Substitutions in a minibinder against a Prolixibacteraceae superfamily II helicase

The starting design is a 94-residue minibinder that lays its fourth helix across a superfamily II DNA or RNA helicase from Prolixibacteraceae, or possibly one domain of it. All structures and outcomes here are predictions from a structural model, and none has been checked by experiment.

Target sequence: MKDDNGWEIVSTYSTKEAVDDGFLVKVDSKASEEAGIKFPVYLTRAAWDKYVEVPKGMEQLQNVSGRLWDVLYMFAFHARNVSSNFLQYDFISYLPDEGNWEPNEKLETPENRLNRLVTLKAVIQAQDFDDPSPAIFIMKPNED

Starting binder: MDFKELEKLLKEQGLEGFIGYDEYSEEEREKAFKELEKDEEFKKLIKEAEELKKEVEEAKKKGDFQETIVKIVRLGLVLEAIIRQIIQKIKQNQ

Structure prediction before any mutation:
Amino acid sequence: MKDDNGWEIVSTYSTKEAVDDGFLVKVDSKASEEAGIKFPVYLTRAAWDKYVEVPKGMEQLQNVSGRLWDVLYMFAFHARNVSSNFLQYDFISYLPDEGNWEPNEKLETPENRLNRLVTLKAVIQAQDFDDPSPAIFIMKPNED
Amino acid sequence: MDFKELEKLLKEQGLEGFIGYDEYSEEEREKAFKELEKDEEFKKLIKEAEELKKEVEEAKKKGDFQETIVKIVRLGLVLEAIIRQIIQKIKQNQ
């Protein structure tokens, strides 16, 4: 429980701090509501940057709102049947074939190397230390 | 669960205004509900909401905070699906 300075810290890294520091992206409530989610949704920066931000060169084929909707809709679909505060789910992400594959990604089919079957992890928990209301945190499976 | 019970549950869960639901009149919402009562998907959603409502209360009584949060999210997702079907039916009636 002590840091490198040798004194005991009872400290927490809040959701608000993570958003302020850029480690989490708070999803606009209009976007989450369109996907069927009234609760606040946060994506980790890593998940947002790869699966929501439009890859360079794909701006004429893709937009942020559509990519975000795919992430959120698939969560909402699978979460109706979740029995724990964790779930993993798959969705299809259109990504350039540039050798930037990650362990949570695989070809949907061998014929289309731009469609990746991506596994994400979602955690359902209190929004913050001082806010017990439910929130949803979506990330790559090995983040935390 | 009948229409009046559904509307009470929506208010309790803070969903009466979700995606503009309360912008439709009570008559429009109730008519849509009545028309959906025989739809198999809608019936499954209503039953699921009833079960989850009970599960939320059971989890609260056990003091299982994490289970309670998970069940609240599941209930909310089901109720949101119900609202969407009602609104879709209202729009079809227009």
């Amino acid at each position: 429980m002590k840091d490198d300075n040798g004194w005991e810290i009872v400290s927490t890294y809040s959701t608000k701090e993570a958003v302020d520091d850029g480690f989490l992206v708070k999803v606009d409530s209009k976007a989450s509501e369109e996907a069927g989610i009234k609760f606040p949704v946060y994506l980790t920066r890593a998940a947002w940057d790869k699966y929501v931000e439009v890859p360079k060169g794909m701006e004429q084929l893709q937009n942020v709102s559509g990519r975000l909707w795919d992430v959120l809709y698939m969560f909402a679909f699978h979460a109706r049947n979740v029995s724990s505060n964790f779930l993993q789910y798959d969705f299809i992400s259109y990504l350039p074939d540039e050798g930037n594959w990650e362990p949570n990604e695989k070809l949907e089919t061998p014929e289309n190397r731009l469609n990746r079957l991506v596994t994400l992890k979602a955690v359902i928990q209190a929004q913050d230390f001082d806010d017990p209301s439910p929130a949803i945190f979506i990330m790559k499976p090995n983040e935390d | 669960m009948d229409f009046k019970e559904l509307e009470k549950l929506l208010k309790e869960q803070g969903l009466e205004g979700f995606i503009g639901y309360d912008e439709y009149s009570e008559e429009e919402r109730e008519k849509a509900f009545k028309e959906l009562e025989k739809d198999e998907e809608f019936k499954k959603l209503i039953k699921e909401a009833e079960e989850l409502k009970k599960e939320v209360e059971e989890a609260k009584k056990k003091g299982d905070f994490q289970e309670t949060i998970v069940k609240i999210v599941r209930l909310g997702l089901v109720l949101e699906a119900i609202i969407r079907q009602i609104i879709q039916k209202i729009k079809q009636n227009q």

On the binder's helix 4, Ile69, Ile72 and Val73 cover a largely hydrophobic patch around target Phe39, Ile124 and Pro134, and Leu77 leans on a target helix. Binder Arg74, Glu80 and Arg84 hydrogen-bond to the target backbone. To one side, a binder loop carrying Leu15 and Phe18 meets target Lys38; to the other, Glu48 on helix 3 forms a salt bridge with target Arg80.

The first variant, V73L, enlarges a valine that sits against target Phe39, Ile124 and Pro134. For binding to the target, it is predicted to be harmful. The binder has no well-defined placement, perhaps because the patch leaves little room for a longer side chain.

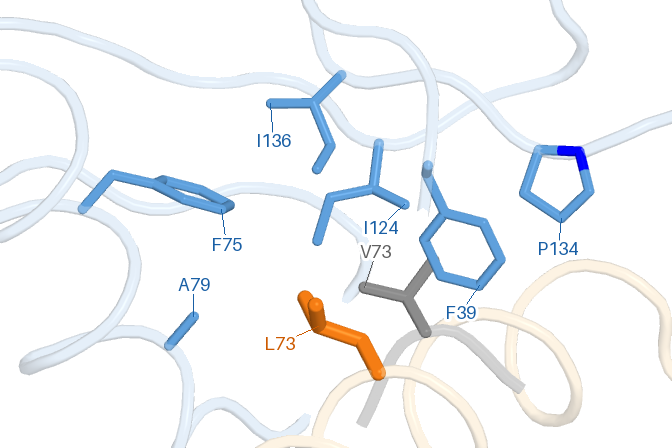
V73L near target Phe39, Ile124 and Pro134, with the old side chain gray, the new one orange and target residues blue. These views use one predicted model apiece and draw its polar contacts as dashes; some don't hold up in repeat predictions, and the text doesn't count them.

L15Y+L77D changes the loop leucine resting on target Lys38 and the helix leucine against target Ala79 and Arg80. The pair seems inconsequential for predicted binding, and the starting design remains the current lead. The binder docks differently, however, with Tyr15 on target Asn85 and Asp77 lacking a stable partner, so this does not show that the original interface accepts an aspartate.

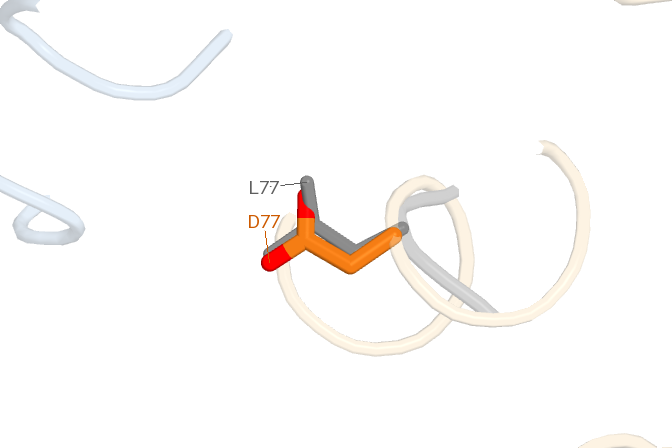
L77D, with the old binder superimposed on the new pose and no target residue near enough to draw.

R74Q+E80W replaces Arg74, which hydrogen-bonds to the backbone of target Arg80 and Val82, and Glu80, which does so at target Ile37 and Lys38. It is likely a setback. No reliable pose emerges. Disturbing backbone anchors on both sides of the helix could explain that, though the two effects cannot be separated.

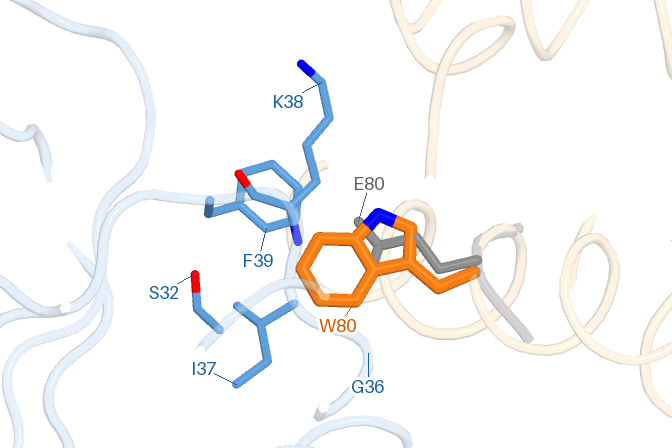
E80W overlaid on the earlier pose, near target Gly36, Ile37, Lys38 and Phe39.

L45T+I72Y alters a helix 3 leucine that grazes target Arg80 and an isoleucine seated on target Phe39 and Pro134. The pair greatly reduces predicted affinity, and the binding mode becomes uncertain. Tyrosine may be too bulky for the patch, or threonine may weaken the binder's own packing.

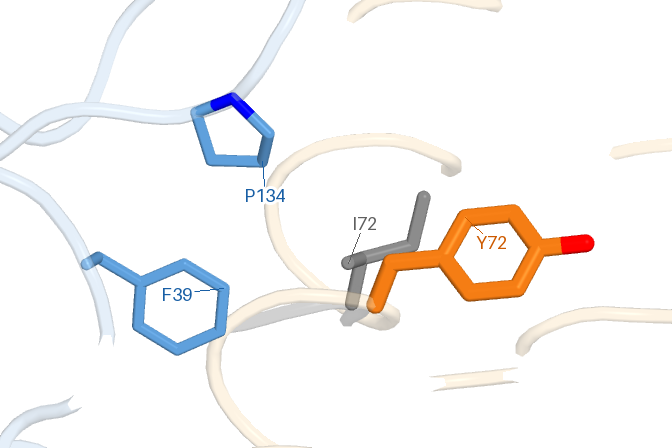
I72Y overlaid on the earlier pose, beside target Phe39 and Pro134.

I72Y+E80Q makes the same change beside target Phe39 and Pro134, and puts an amide in place of the carboxylate bonded to target Ile37 and Lys38. Its predicted binding trails that of the current lead. Again the binder finds no clear position. The shared tyrosine is a reasonable suspect, but neither variant tests it alone.

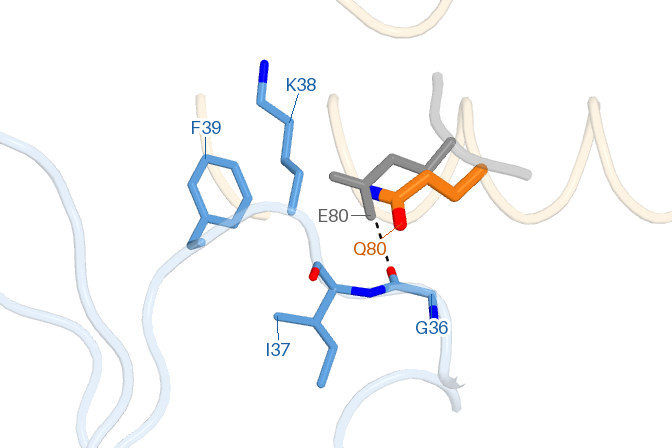
E80Q with target Gly36, Ile37, Lys38 and Phe39.

V73P+L77V changes the valine over target Phe39, Ile124 and Pro134 and, one turn along, the leucine on target Ala79 and Arg80. Relative to the current lead, it is predicted to strongly disfavor complex formation. The complex is poorly defined. Proline lacks the amide hydrogen needed in mid-helix and probably distorts the binding face, while valine shortens the reach of position 77.

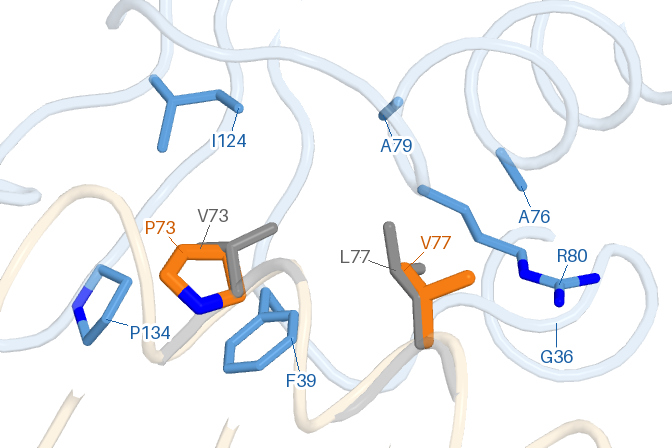
V73P+L77V overlaid on the earlier pose, near target Phe39, Ala79, Arg80, Ile124 and Pro134.

I72V+L77M trims the side chain on target Phe39 and Pro134 and makes the one on target Ala79 and Arg80 more flexible. For binding, the combination is expected to be harmful. There is no dependable pose to inspect. Since both replacements are hydrophobic, greasiness alone appears insufficient for at least one of these sites.

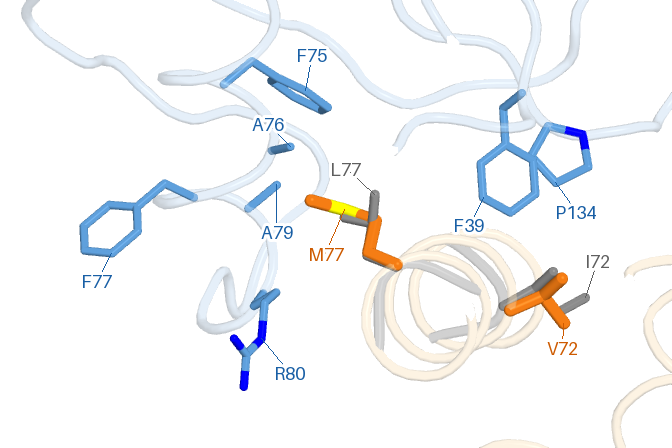
I72V+L77M overlaid on the earlier pose, near target Phe39, Ala79, Arg80 and Pro134.

E80F puts an aromatic ring where the binder's glutamate meets the backbone of target Ile37 and Lys38. Placed in the current lead, it seems highly unfavorable to predicted binding. The binder cannot be placed with confidence. Phenylalanine cannot take over the hydrogen bonds, and its bulk may also crowd the target loop.

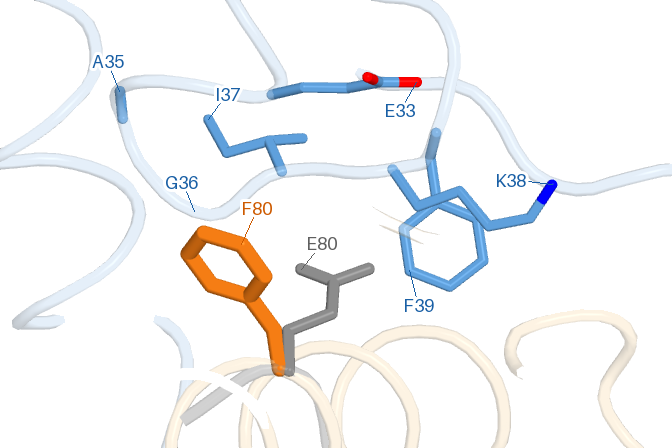
E80F overlaid on the earlier pose, near target Gly36, Ile37 and Lys38.

I19L+V78T changes two peripheral residues, a loop isoleucine that brushes target Glu33 and a helix 4 valine that brushes target Arg80. It is likely an improvement, and both substitutions enter the current lead. Leu19 and Thr78 make the same glancing contacts as their predecessors, so those contacts do not explain the gain.

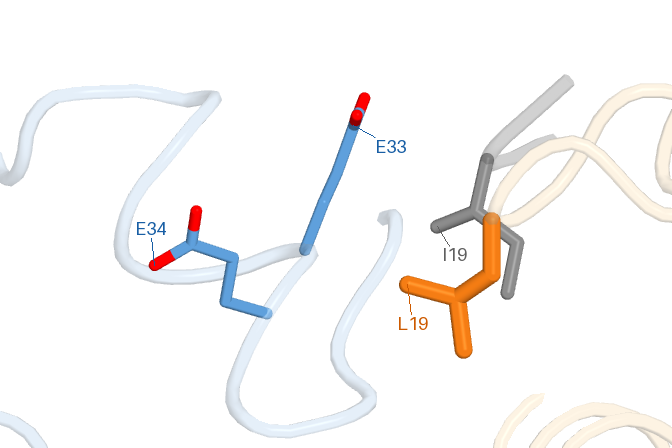
I19L beside target Glu33 and Glu34.

L45Q+Q66F replaces the leucine at the fringe of target Arg80 and a glutamine, early in helix 4, that rests on target Asn85. The pair sharply reduces computed affinity. The binder shifts to another pose, with Phe66 on target Phe39 and Gln45 making no lasting contact. The ring may favor a competing arrangement, or the polar residue at 45 may unsettle the binder's helices.

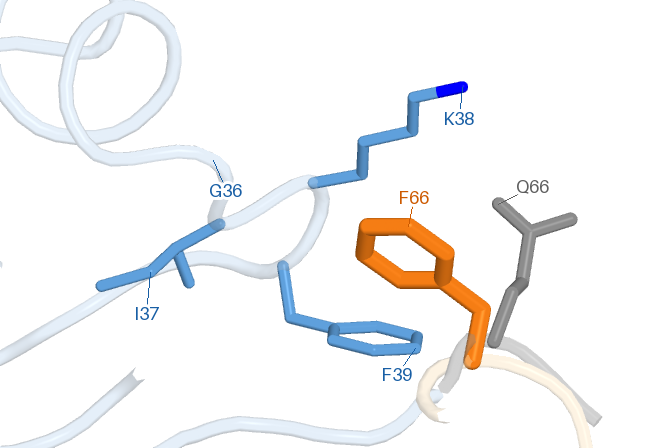
Q66F near target Lys38 and Phe39, with the old binder superimposed on the new pose.

L19E+F65L puts a charge on the loop position skimming target Glu33 and shrinks the helix 4 residue lying on target Pro132. Modelled binding falls behind that of the current lead. Glu19 has no steady partner, Leu65 hardly reaches Pro132, and binder Leu77 and Glu80 both lose their packing on target Ile37. Repulsion of Glu19 by target Glu33 and Glu34 is one plausible contributor.

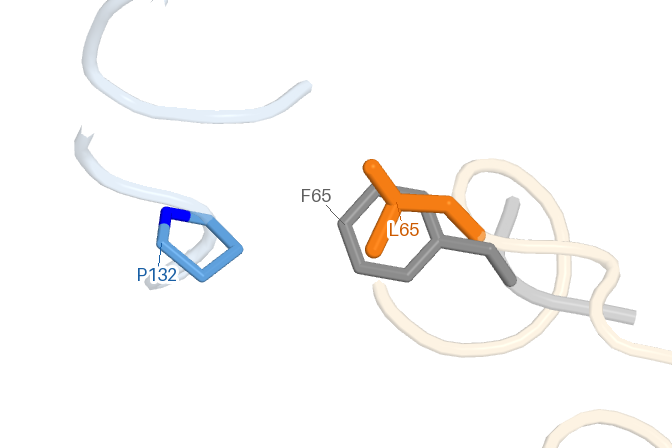
F65L beside target Pro132.

E80K+R84K places lysines at two helix 4 positions that, in the current lead, hydrogen-bond to the backbone of target Lys38 and Glu34, respectively. The pair is predicted to disfavor complex formation. The binder redocks, leaving Lys80 just within reach of target Gln125 and Lys84 without a consistent contact. Lysine cannot accept a hydrogen bond as glutamate does, and it may be a poor stand-in for arginine's broad guanidinium group.

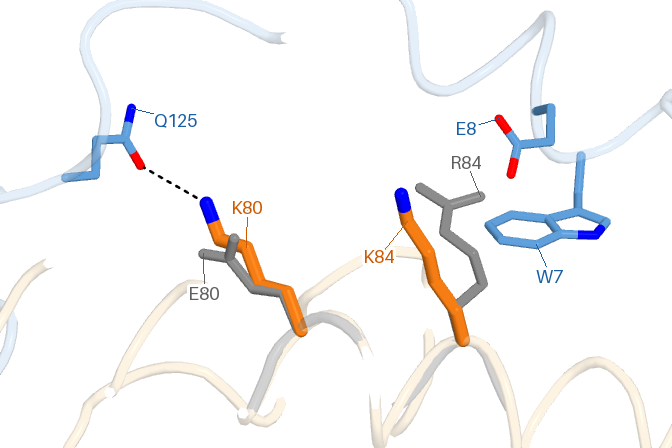
E80K+R84K near target Trp7, Glu8 and Gln125, with the old binder superimposed on the new pose.

V73A cuts back the valine on target Phe39, Ile124 and Pro134. For binding, it is predicted to be very harmful. No convincing pose remains, presumably because alanine leaves the patch underfilled. Together with V73L, this suggests a narrow size preference centered on valine.

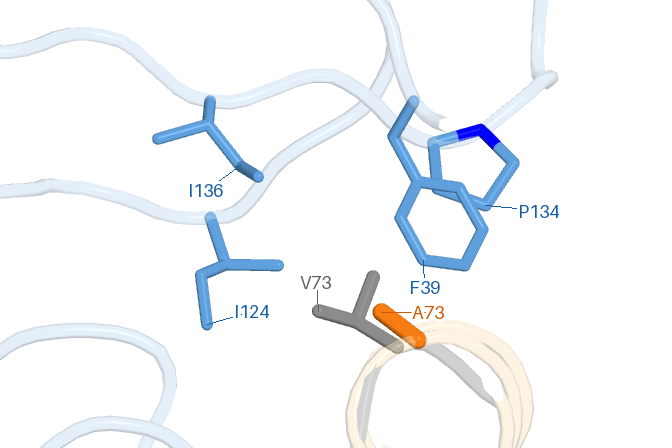
V73A overlaid on the earlier pose, among target Phe39, Ile124, Pro134 and Ile136.

F18M replaces the loop phenylalanine lying against target Glu33 and Gly36. In the current lead it seems favorable to predicted binding, and it is carried forward. Met18 touches target Glu33 and Lys38, while binder Glu80 loses its packing on Ile37 and its hydrogen bond to Lys38. A flexible chain may suit this polar edge better than a rigid ring, though the contacts alone would not suggest a gain.

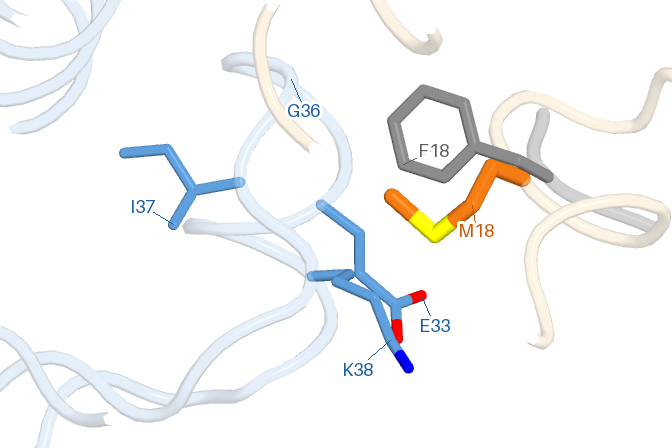
F18M with target Glu33, Gly36, Ile37 and Lys38.

M18A+F65K shortens that methionine on target Glu33 and Lys38 and swaps the phenylalanine on target Ala126 and Pro132 for lysine. It is likely a large improvement, and it becomes the current lead. Neither new residue holds a steady contact with the target. Elsewhere, binder Val70 gains target Ile124, and Leu77 lets go of target Arg80. Less hydrophobic bulk at the edges may let helix 4 seat better, but neither substitution can be credited separately.

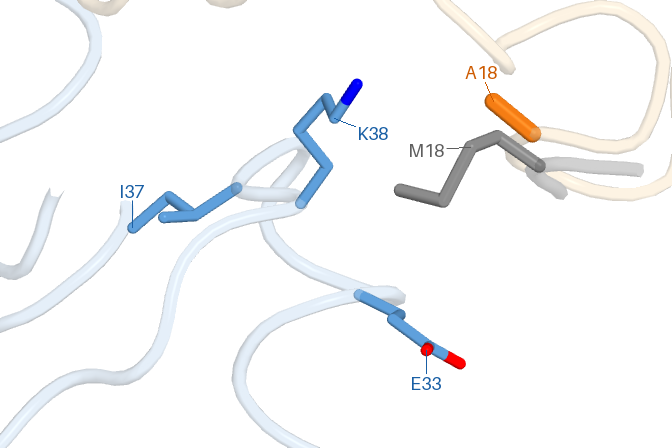
M18A with target Glu33, Ile37 and Lys38.

L19F+Q66W introduces aromatics for the leucine now resting on target Glu34 and the glutamine on target Asn85. The pair greatly lowers predicted affinity. Both contacts survive, and Phe19 adds target Gly36, Trp66 adds Ser84, and Leu77 returns to target Arg80. No lost contact explains the result; possibly large rings at these polar margins disturb the seating of the helix.

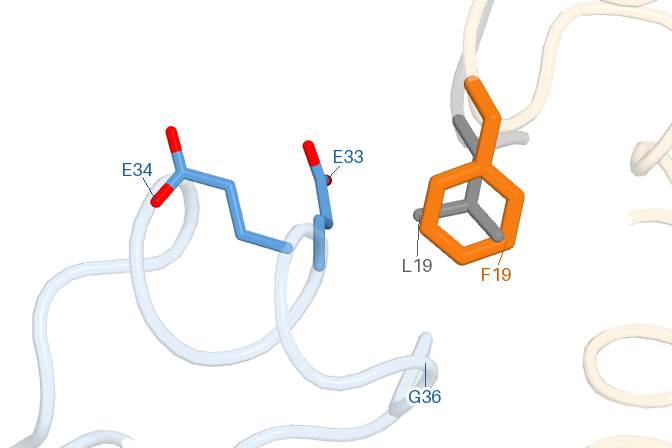
L19F with target Glu33, Glu34 and Gly36.

L77I moves the branch point of a leucine that now nestles among target Ile37, Phe75, Ala76 and Ala79. Its predicted binding trails the current lead's by a wide margin. Ile77 reaches only Ala76 and Arg80. Binder Ala81 loses its contact with that arginine, while Glu48 regains its salt bridge to it. Branching next to the backbone probably keeps the side chain from entering the hydrophobic recess as leucine does.

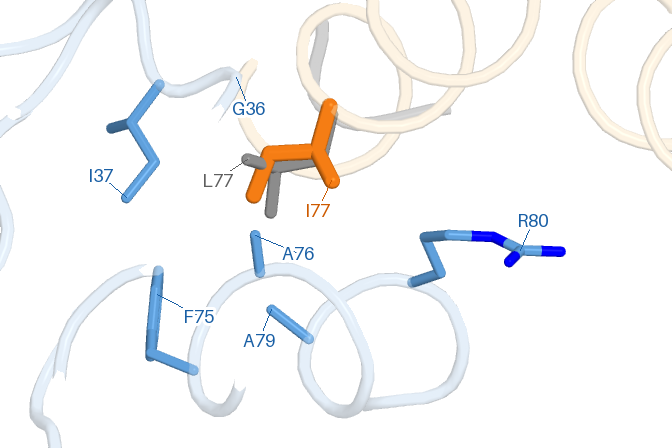
L77I among target Ile37, Phe75, Ala76, Ala79 and Arg80.

E48W+R84H changes a glutamate that only skims target Arg80 and Asn81, along with the arginine bonded to the backbone of target Glu34. Relative to the current lead, it is expected to disfavor complex formation. Trp48 hydrogen-bonds to the backbone of target Arg80, but His84 has no stable contact. Binder Arg74 trades its packing on Arg80 and Asn81 for target Ser83, and Ile72 picks up Pro134. Histidine may be too short to reach Glu34, and the tryptophan may nudge Arg74 aside.

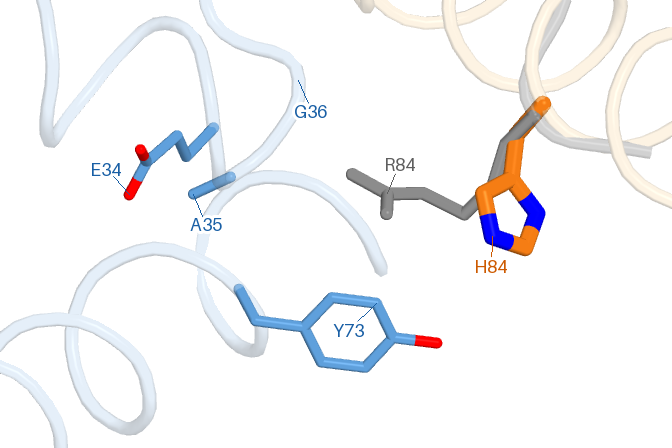
R84H with target Glu34, Ala35, Gly36 and Tyr73.

L15M+E80D alters the leucine on target Lys38 and shortens Glu80, which in the current lead lies on target Gly36 and once more bonds to the Lys38 backbone. For binding, the pair is predicted to be harmful. Met15 still meets Lys38, and Asp80 keeps Gly36 but lacks the hydrogen bond, probably for want of reach. Binder Leu19 also loses target Glu34, and Leu77 replaces Ala81 against target Arg80.

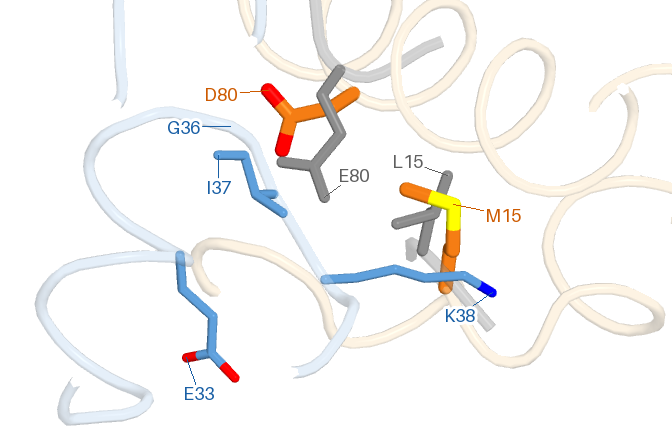
L15M+E80D with target Glu33, Gly36, Ile37 and Lys38.

The best design overall is F18A+I19L+F65K+V78T relative to the start. It is predicted to bind far better than the starting design, and its interface is modelled with confidence.

Final binder: MDFKELEKLLKEQGLEGALGYDEYSEEEREKAFKELEKDEEFKKLIKEAEELKKEVEEAKKKGDKQETIVKIVRLGLTLEAIIRQIIQKIKQNQ

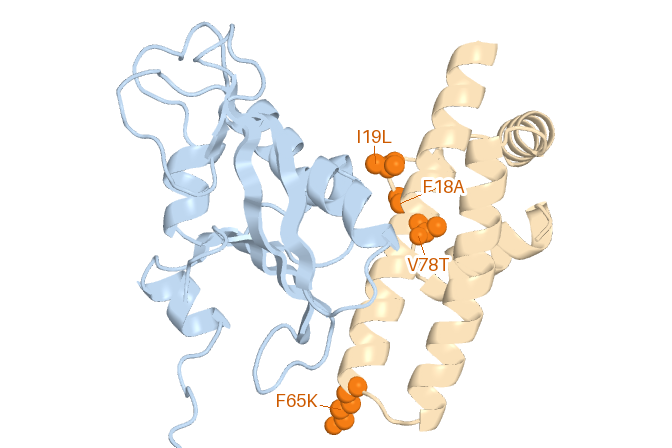
The final complex, with the target pale blue, the binder pale orange and side chains that differ from the start as orange spheres.

The predictions favor a binder with an unbroken helix and closely fitted aliphatic side chains at its center. Position 73 prefers valine, against target Phe39, Ile124 and Pro134, over both alanine and leucine. Position 77 prefers leucine over isoleucine in the recess formed by target Ile37, Phe75, Ala76 and Ala79; aspartate breaks even only in a paired variant that docks differently. Binder Ile69, Val70 and Ile72 complete this hydrophobic face.

Around it, the predictions favor long polar side chains that reach the target backbone: binder Arg74 to target Arg80 and Val82, Glu80 to Lys38, and Arg84 to Glu34. Every variant replacing one of these fares worse, although only Glu80 is changed on its own.

At the edges, the favored binder keeps Leu15 on target Lys38, Leu19 on Glu34 and Gln66 on Asn85, with a small Ala18 and polar Lys65 and Thr78. That evidence comes mostly from paired substitutions. On these predictions, the things to avoid are added aromatic bulk at positions 19, 66, 72 and 80, proline within the binding helix, and any assumption that a conservative swap at the center will be harmless.